# Editing a nanobody against Rickettsia prowazekii RP549

The target is the uncharacterized protein RP549 from Rickettsia prowazekii.

Target sequence: MKEKNILFFFSFLINYLDNLSKNFCFRDYISFELNLLAETGYKLDLTKCCVSHVTTDLTYVSPKSARALSYKVGKPYRDKLLILPKFLLAKDSEITLEEKKQALTLTNYFFNRYLFHNNRQVKAREEFIEYITNI

Starting nanobody, numbered sequentially along its chain: EVQLVESGGGVVQPGGSLRLSCAASGFTDDVYALYWYRQAAGIERELIASISFDGSTSYADSVKGRFTISRDNSENTMYLQMNSLRAEDTGLYYCVKKFLVVDDDDDVEEYEHWGQGTLVTVSS

The two are predicted to dock like this:
């Protein structure tokens, strides 16, 4: 997918949201962003700890490899890791403000690192994020 | 310096048993996982068993019930007990350690260290 298609998509989302009801689903939006990374070749692997292969207590994401780490493996390095928000691992009905921040921090990191960017792409997403945090 | 040395490979008849060992040296990390991989001729490496630092184990379906991974922390040694061996178990068996390092840029990296492998041949 070309970089310009990604820019047009976020611009489309902003225009679409001008007409949307309050049926926005944050969980679906984050899933969309993760799928976009995956389709462009940068899939996060959040299924198991990449060191210990445990599937429980997944707490962090490696910024370098985009793979999950368990609490025990990642704890000594937590200042250098991204947080894996709990709602991505469970179908809980409630997503806290902190979890929303964690999720957006996570996807923002990989968008900036792996997807080709210009200021228009960054601004388009920033405007969308500002909109959803004000509703 | 990190070293992994496999031993215990050899020739065995179908239905027989072997015990592989992996001696680890130079490791001071408390948080890591150890693995056995195997590679048959012309085939990609296959993960067959793992044991994490907390003792949790995992096995490929092809070896479940026949192979047992274990570790002796006092000897810094991992074992793979292989029972009911079959011809398809023939291959080069590698001991692998996975762990985290902080690189020169202060970034966390996932690192693997591989042994040289030990050959297992199952033939009648």
């Amino acid at each position: 997918m070309k970089e310009k298609n990604i820019l047009f998509f976020f611009s489309f989302l902003i225009n679409y949201l001008d007409n949307l009801s309050k049926n926005f689903c944050f969980r679906d939006y984050i899933s969309f962003e993760l799928n976009l990374l995956a389709e462009t070749g940068y899939k996060l692997d959040l299924t198991k700890c990449c060191v210990s292969h445990v599937t429980t207590d997944l707490t962090y994401v490696s910024p370098k490899s985009a793979r999950a780490l368990s609490y025990k493996v990642g704890k000594p390095y937590r200042d250098k890791l991204l947080i894996l928000p709990k709602f991505l691992l469970a179908k809980d009905s409630e997503i806290t403000l902190e979890e929303k921040k964690q999720a957006l921090t996570l996807t923002n990191y990989f968008f900036n690192r792996y997807l080709f960017h210009n200021n228009r792409q960054v601004k388009a997403r920033e405007e969308f994020i500002e909109y959803i945090t004000n509703i | 310096e990190v070293q992994l040395v496999e031993s215990g490979g050899g020739v065995v008849q179908p239905g027989g048993s072997l015990r592989l060992s992996c001696a680890a040296s130079g490791f001071t990390d408390d948080v890591y996982a150890l693995y056995w991989y195997r590679q048959a001729a012309g085939i990609e490496r296959e993960l067959i068993a793992s044991i994490s630092f907390d003792g949790s184990t995992s096995y490929a379906d092809s070896v479940k019930g026949r192979f047992t991974i274990s570790r002796d922390n006092s000897e810094n040694t991992m074992y793979l007990q292989m029972n009911s061996l079959r011809a398809e178990d023939t291959g080069l068996y590698y001991c692998v350690k996975k762990f985290l390092v902080v690189d020169d840029d202060d970034d966390v990296e996932e690192y693997e260290h591989w042994g040289q492998g030990t050959l297992v041949t199952v033939s009648s």

All structures and binding effects described here are predicted by computation, and none has been measured.

## The binder loops facing target V51, K64 and Y77

Design 1 makes four edits to the starting binder: Y to L at position 35 in CDR1 and, in CDR3, K to Y at position 98, L to Y at position 100 and E to T at position 110. The modelled interface deteriorates sharply. Originally, binder Y35 hydrogen-bonds to target H53 and the V51 backbone, binder L100 rests against target V51, L69, V73 and Y77, and binder E110 forms a salt bridge with target R67. The edited binder cannot be placed reliably, so no single edit can be blamed. The starting sequence remains the baseline, the design on which new edits are made.

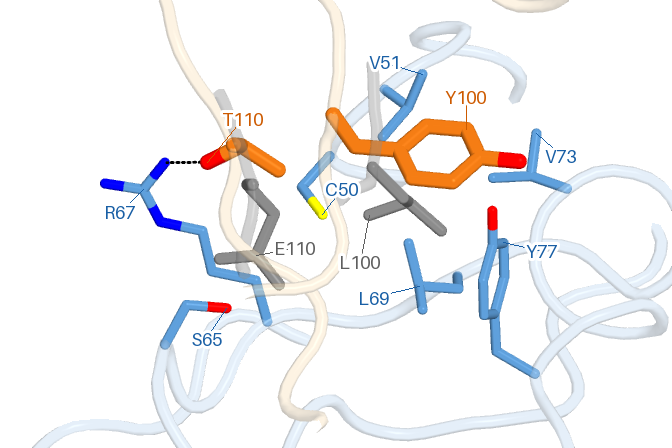
L to Y at position 100 and E to T at position 110 near target V51, R67 and Y77, with old side chains gray, new ones orange and target residues blue. In every panel, a dashed line is a polar contact in that particular model; the text counts only contacts that most of the models share.

Design 2 changes E to W at position 109 in CDR3, and predicted binding is essentially unchanged. Tryptophan still lies against target K64 but cannot keep the glutamate's salt bridge. Binder D107 now pairs with that lysine, perhaps compensating, although binder D103 and D106 lose their salt bridges. The edit is not kept.

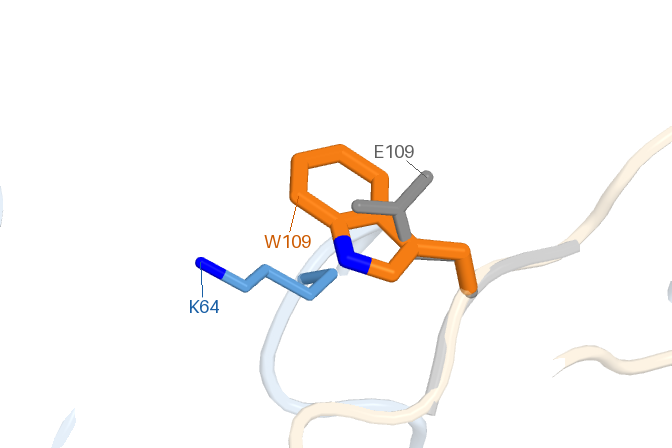
E to W at position 109, beside target K64.

Design 3, K to F at position 98, comes out level with the baseline and is set aside. The lysine only grazes target C50, V51 and H53, whereas the ring settles against V51. Binder L100, however, loses touch with target L69 and V73, so gains and losses may cancel.

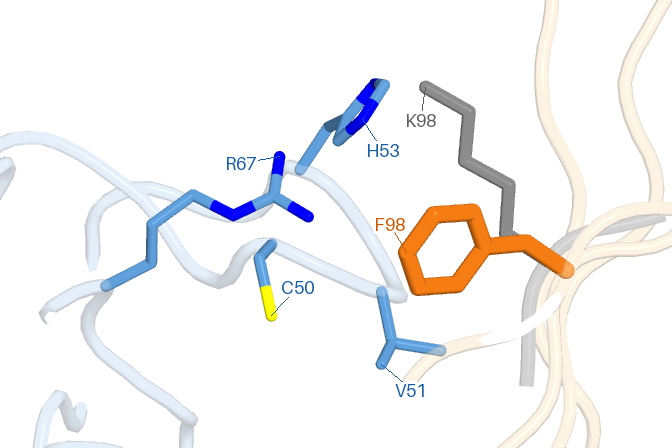
K to F at position 98, with target C50, V51, H53 and R67.

Design 4 changes V to D at position 102 in CDR3 and is predicted to diminish binding greatly. The valine lies against target Y77 and K80, while the aspartate variant has no dependable binding geometry. Although an acid could pair with lysine, stripping water from a charge beside the tyrosine ring probably costs too much. Valine stays.

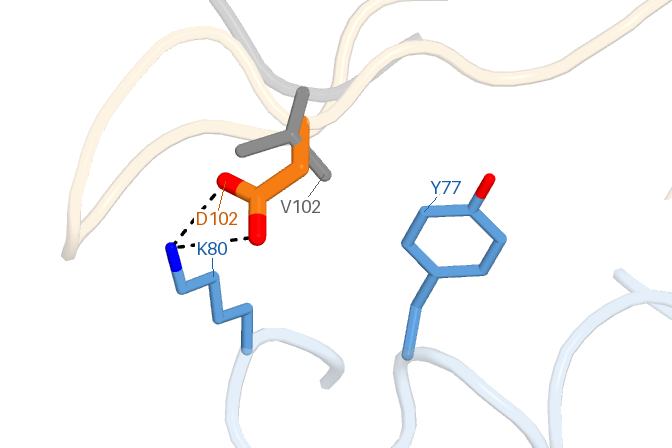
V to D at position 102, with target Y77 and K80.

## The target's V51 to V54 loop and its Y77 patch

Design 5 changes A to G at position 33 in CDR1, and the modelled interface improves. Alanine makes only glancing contact with target V51 and S52, but glycine forms a backbone-to-backbone hydrogen bond with V51. Binder S50 also comes to rest against target H53. Removing the methyl group plausibly lets the main chains approach more closely. This design becomes the baseline.

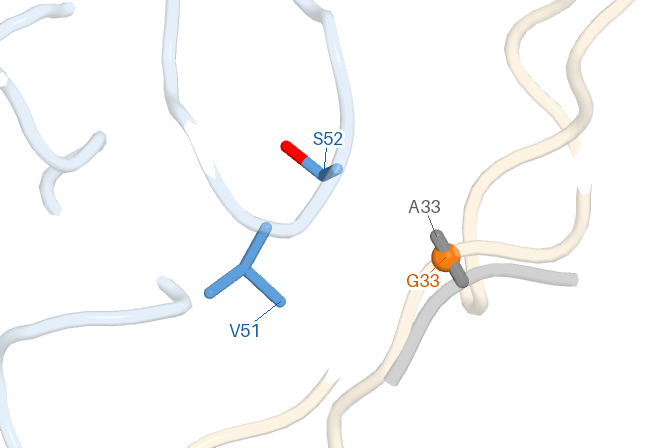
A to G at position 33, with target V51 and S52.

Design 6, V to I at position 102, makes no appreciable difference to the prediction. In this baseline the valine contacts target Y77, and the longer isoleucine reaches K80 as well. The backbone hydrogen bond of binder G33 disappears, however, which may offset the added packing. The edit is dropped.

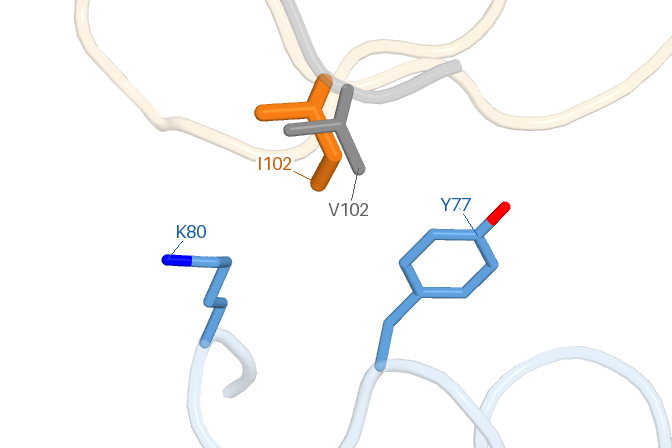
V to I at position 102, with target Y77 and K80.

Design 7 combines S to T at position 52 and S to I at position 56 in CDR2 with V to I at position 102 and D to G at position 106 in CDR3. It comes out far behind in the prediction. In the baseline, binder S52 touches the target's own S52, and binder D106 forms a salt bridge with target K80, which glycine cannot do. No trustworthy arrangement emerges for the new complex, so the cause is unresolved and the set is discarded.

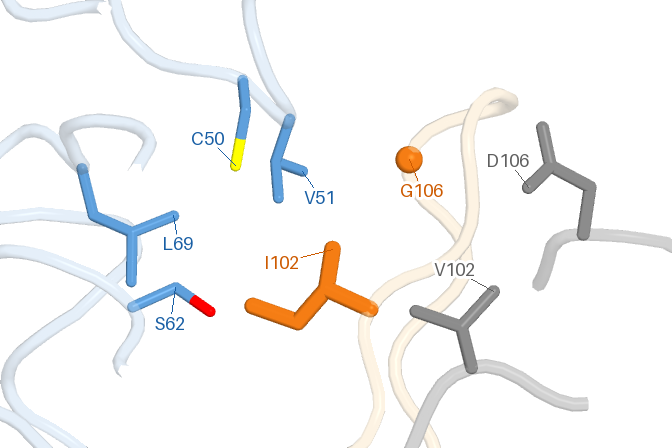
V to I at position 102 and D to G at position 106, with the old binder laid onto the new pose near target C50, V51, S62 and L69.

Design 8 changes S to L at position 58 in CDR2, and the modelled interface holds steady. Leucine leans on target H53, which serine hardly reaches, but binder G33 again loses its hydrogen bond and binder V31 leaves target V73. The apparent trade is not adopted.

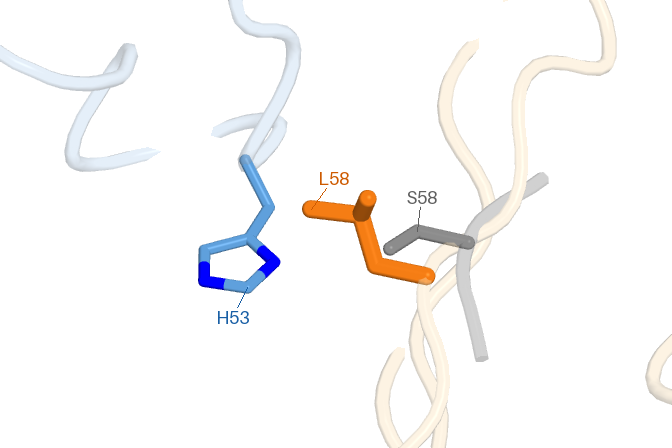
S to L at position 58, beside target H53.

Design 9, S to Y at position 56, is predicted to boost binding. Serine scarcely meets target V54, whereas tyrosine packs against it with no other contacts changing. Covering this nonpolar side chain is the likely benefit. Y56 joins G33 in the baseline.

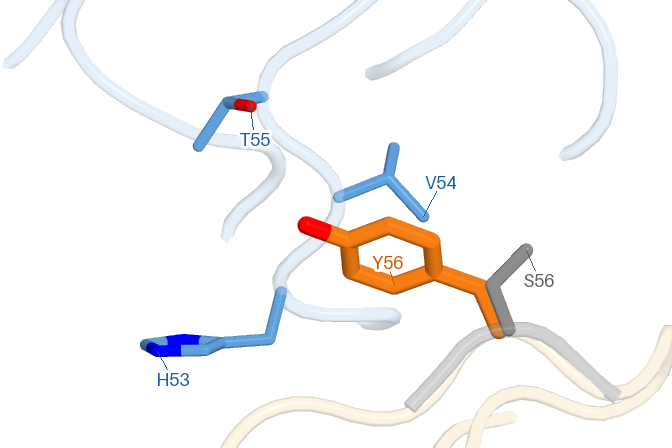
S to Y at position 56, with target H53, V54 and T55.

## CDR3 and its neighbours along target R67, V73 and K80

Design 10 changes F to Y at position 99 in CDR3 and ties with the baseline in the prediction. Either ring merely brushes target V51, and the added hydroxyl finds no partner on the target. The baseline is unchanged.

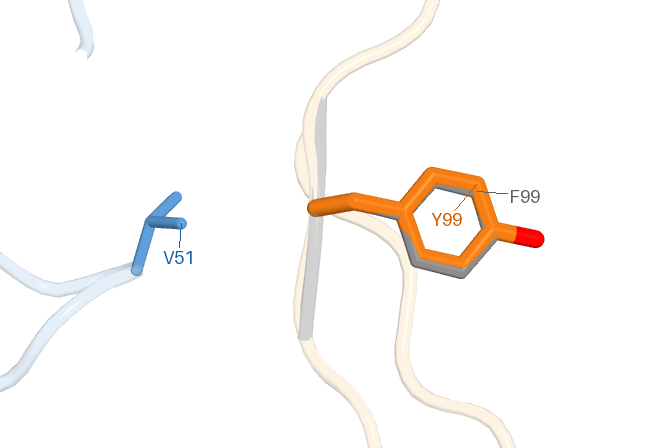
F to Y at position 99, beside target V51.

In design 11, E to Q at position 110, the modelled interface deteriorates severely. Glutamate hydrogen-bonds to target S62 and S65 and pairs with the positive charge of R67. Glutamine keeps the packing against target C50 and bonds to its backbone, but loses that polar network. Because the two side chains are nearly the same size, the carboxylate appears to be what matters. Glutamate is retained.

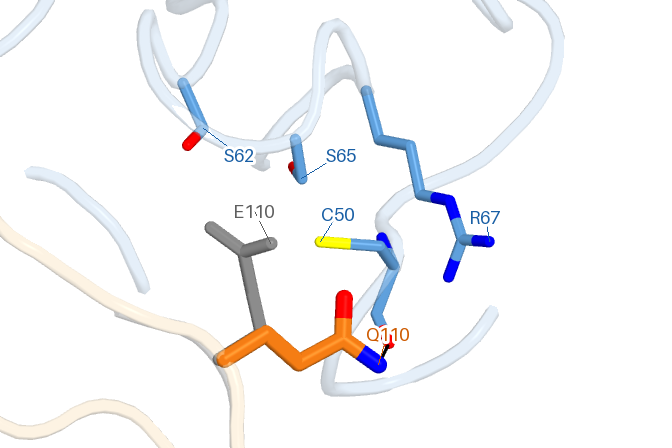
E to Q at position 110, with target C50, S62, S65 and R67.

Design 12 combines V to A at position 31 in CDR1, Y to I at position 56, F to Y at position 99 and D to G at position 106. It comes out slightly ahead in the prediction. Binder A31 and I56 preserve the contacts with target V73 and V54, respectively, and position 99 stays marginal. Binder G106 gives up the salt bridge to target K80, while binder K98 gains packing against target V51. The small advantage cannot be assigned to any one edit, and all four enter the baseline.

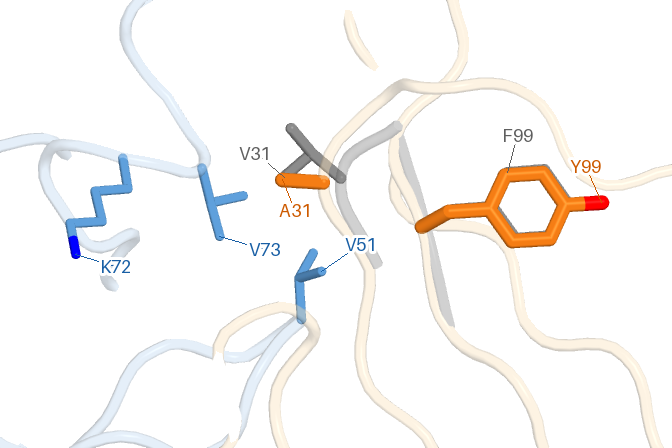
V to A at position 31 and F to Y at position 99, with target V51, K72 and V73.

Design 13 applies V to I at position 102 to this baseline and is predicted to diminish binding. Isoleucine again adds target K80 to the Y77 contact, and binder D30 gains a salt bridge with target K72. Yet binder A31 leaves target V73, binder F53 leaves target K72, and binder Y35 loses its hydrogen bond to the target H53 backbone. The extra bulk seems to shift contacts elsewhere, at a cost that depends on the surrounding sequence. Valine stays.

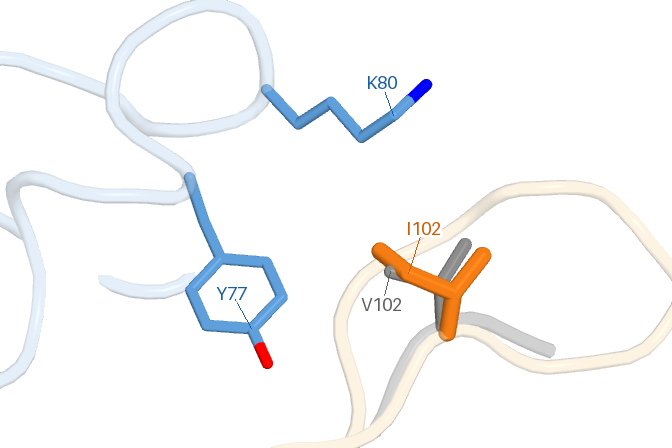
V to I at position 102, beside target Y77 and K80.

## CDR2 and CDR3 around target C50 to H53

Design 14 changes S to T at position 52, S to G at position 58, V to I at position 102 and G to D at position 106. Predicted binding falls steeply. Binder T52 gains packing against target S52 and binder D106 restores the salt bridge to target K80, while binder G58 makes no lasting contact. The losses at binder A31 and Y35 recur, and framework residue L47 parts from target H53. These losses may outweigh the local gains, though the edits cannot be judged separately. None is kept.

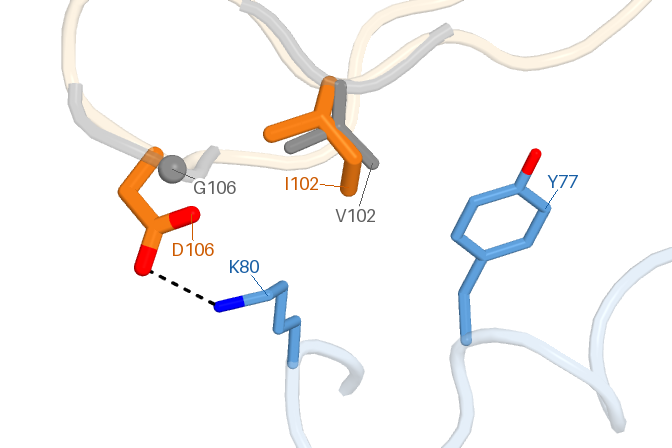
V to I at position 102 and G to D at position 106, with target Y77 and K80.

Design 15 brings together A to M at position 31, S to Y at position 52, S to Q at position 58 and Y to I at position 99. It falls far behind the baseline in the prediction. Beforehand, binder A31 sits against target V73, and the other three residues skim the target's V51 to V54 loop. Three edits add bulk, so crowding is possible, but without a reliable model of the complex this is conjecture. The baseline stands.

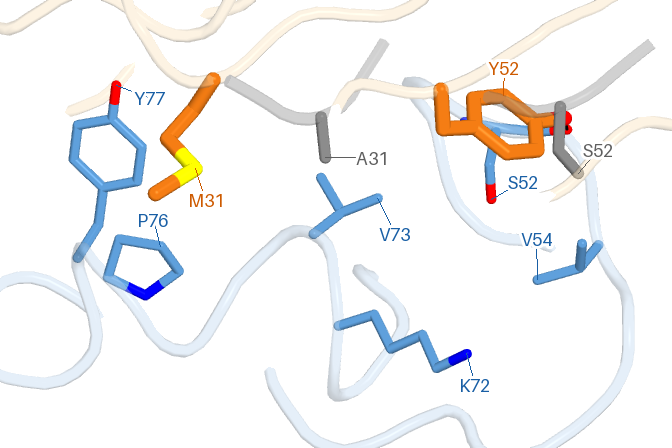
A to M at position 31 and S to Y at position 52, with target S52, V54, K72 and V73.

Design 16 makes the edit E to Q at position 110 in the current baseline, and the modelled interface deteriorates. Glutamine now hydrogen-bonds to target R67 as well as the C50 backbone, but still lacks the salt bridge and the bonds to target S62 and S65. A neutral amide again seems a poor substitute for the acid, which is retained.

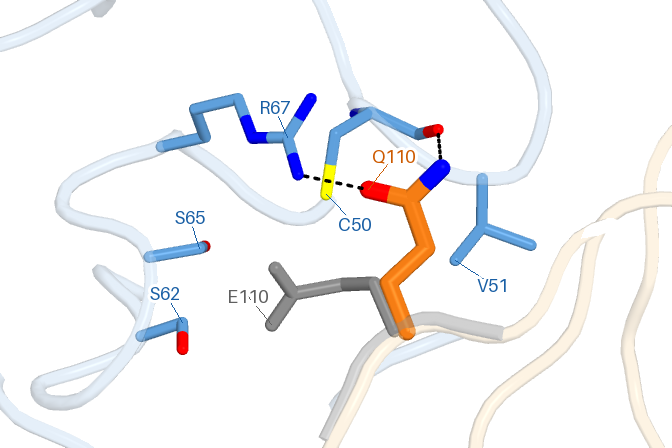
E to Q at position 110, with target C50, V51, S62, S65 and R67.

Design 17, S to N at position 58, leaves predicted binding about where it was. Unlike serine, asparagine packs against target H53 and hydrogen-bonds to its backbone. That histidine, however, loses its packing with binder L47 and its hydrogen bond with binder S50, suggesting a simple exchange of partners. The edit is not carried forward.

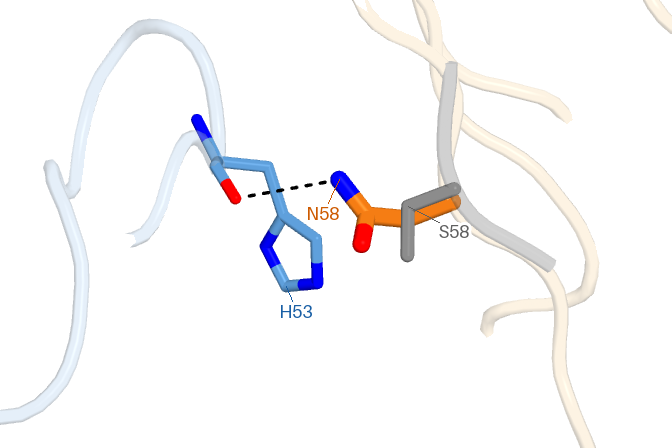
S to N at position 58, beside target H53.

Design 18 changes Y to E at position 99 and is predicted to diminish binding substantially. Both residues only skirt target V51, so direct contacts do not explain the result. Elsewhere, binder A31 moves from target V73 to K72, and binder Y35 trades its bond to the target H53 backbone for one to C50. An aromatic ring here may support the shape of the binder's own loops. Tyrosine stays.

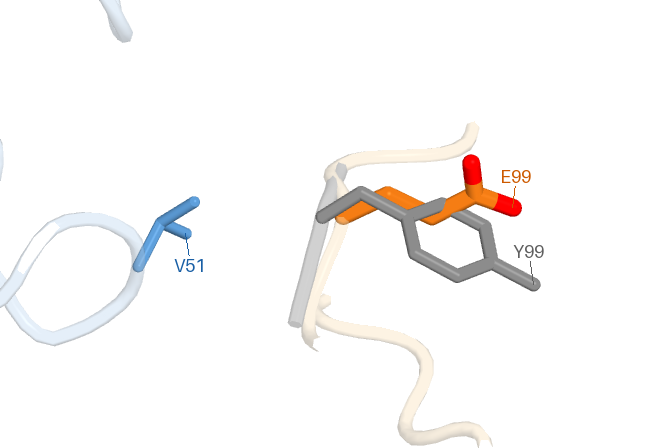
Y to E at position 99, beside target V51.

## The whole interface

The best design overall is design 12, which comes out far ahead of the start in the prediction and has a confidently modelled interface. It carries V to A at position 31, A to G at position 33, S to I at position 56, F to Y at position 99 and D to G at position 106.

Final sequence: EVQLVESGGGVVQPGGSLRLSCAASGFTDDAYGLYWYRQAAGIERELIASISFDGITSYADSVKGRFTISRDNSENTMYLQMNSLRAEDTGLYYCVKKYLVVDDDGDVEEYEHWGQGTLVTVSS

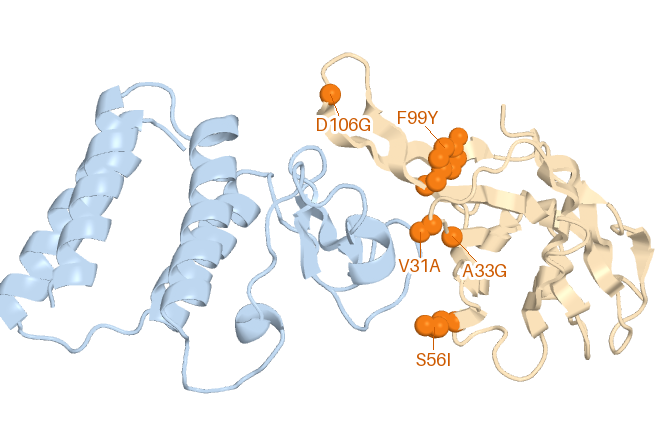
The whole final complex, with the target pale blue, the binder pale orange and side chains that differ from the start as orange spheres.

The predictions favor a binder that fits closely against the target's V51 to V54 loop. Glycine at binder position 33 allows a backbone hydrogen bond to target V51, binder Y35, L47 and S50 gather around target H53, and a sizeable side chain at position 56, tyrosine or isoleucine, covers target V54.

In CDR3, they favor glutamate at position 110 facing target S62, S65 and R67, compact nonpolar valine at position 102 against target Y77, and an aromatic residue at position 99. Binder L100 and V108 complete the modelled hydrophobic contact around target Y77, although neither is edited alone. The acids at binder positions 106 and 109 appear more replaceable than E110.

The predictions disfavor neutralizing binder position 110 or placing an acid at position 99 or 102. They also give no reward for extra bulk at positions 58, 98 or 102, where each new contact comes with the loss of others.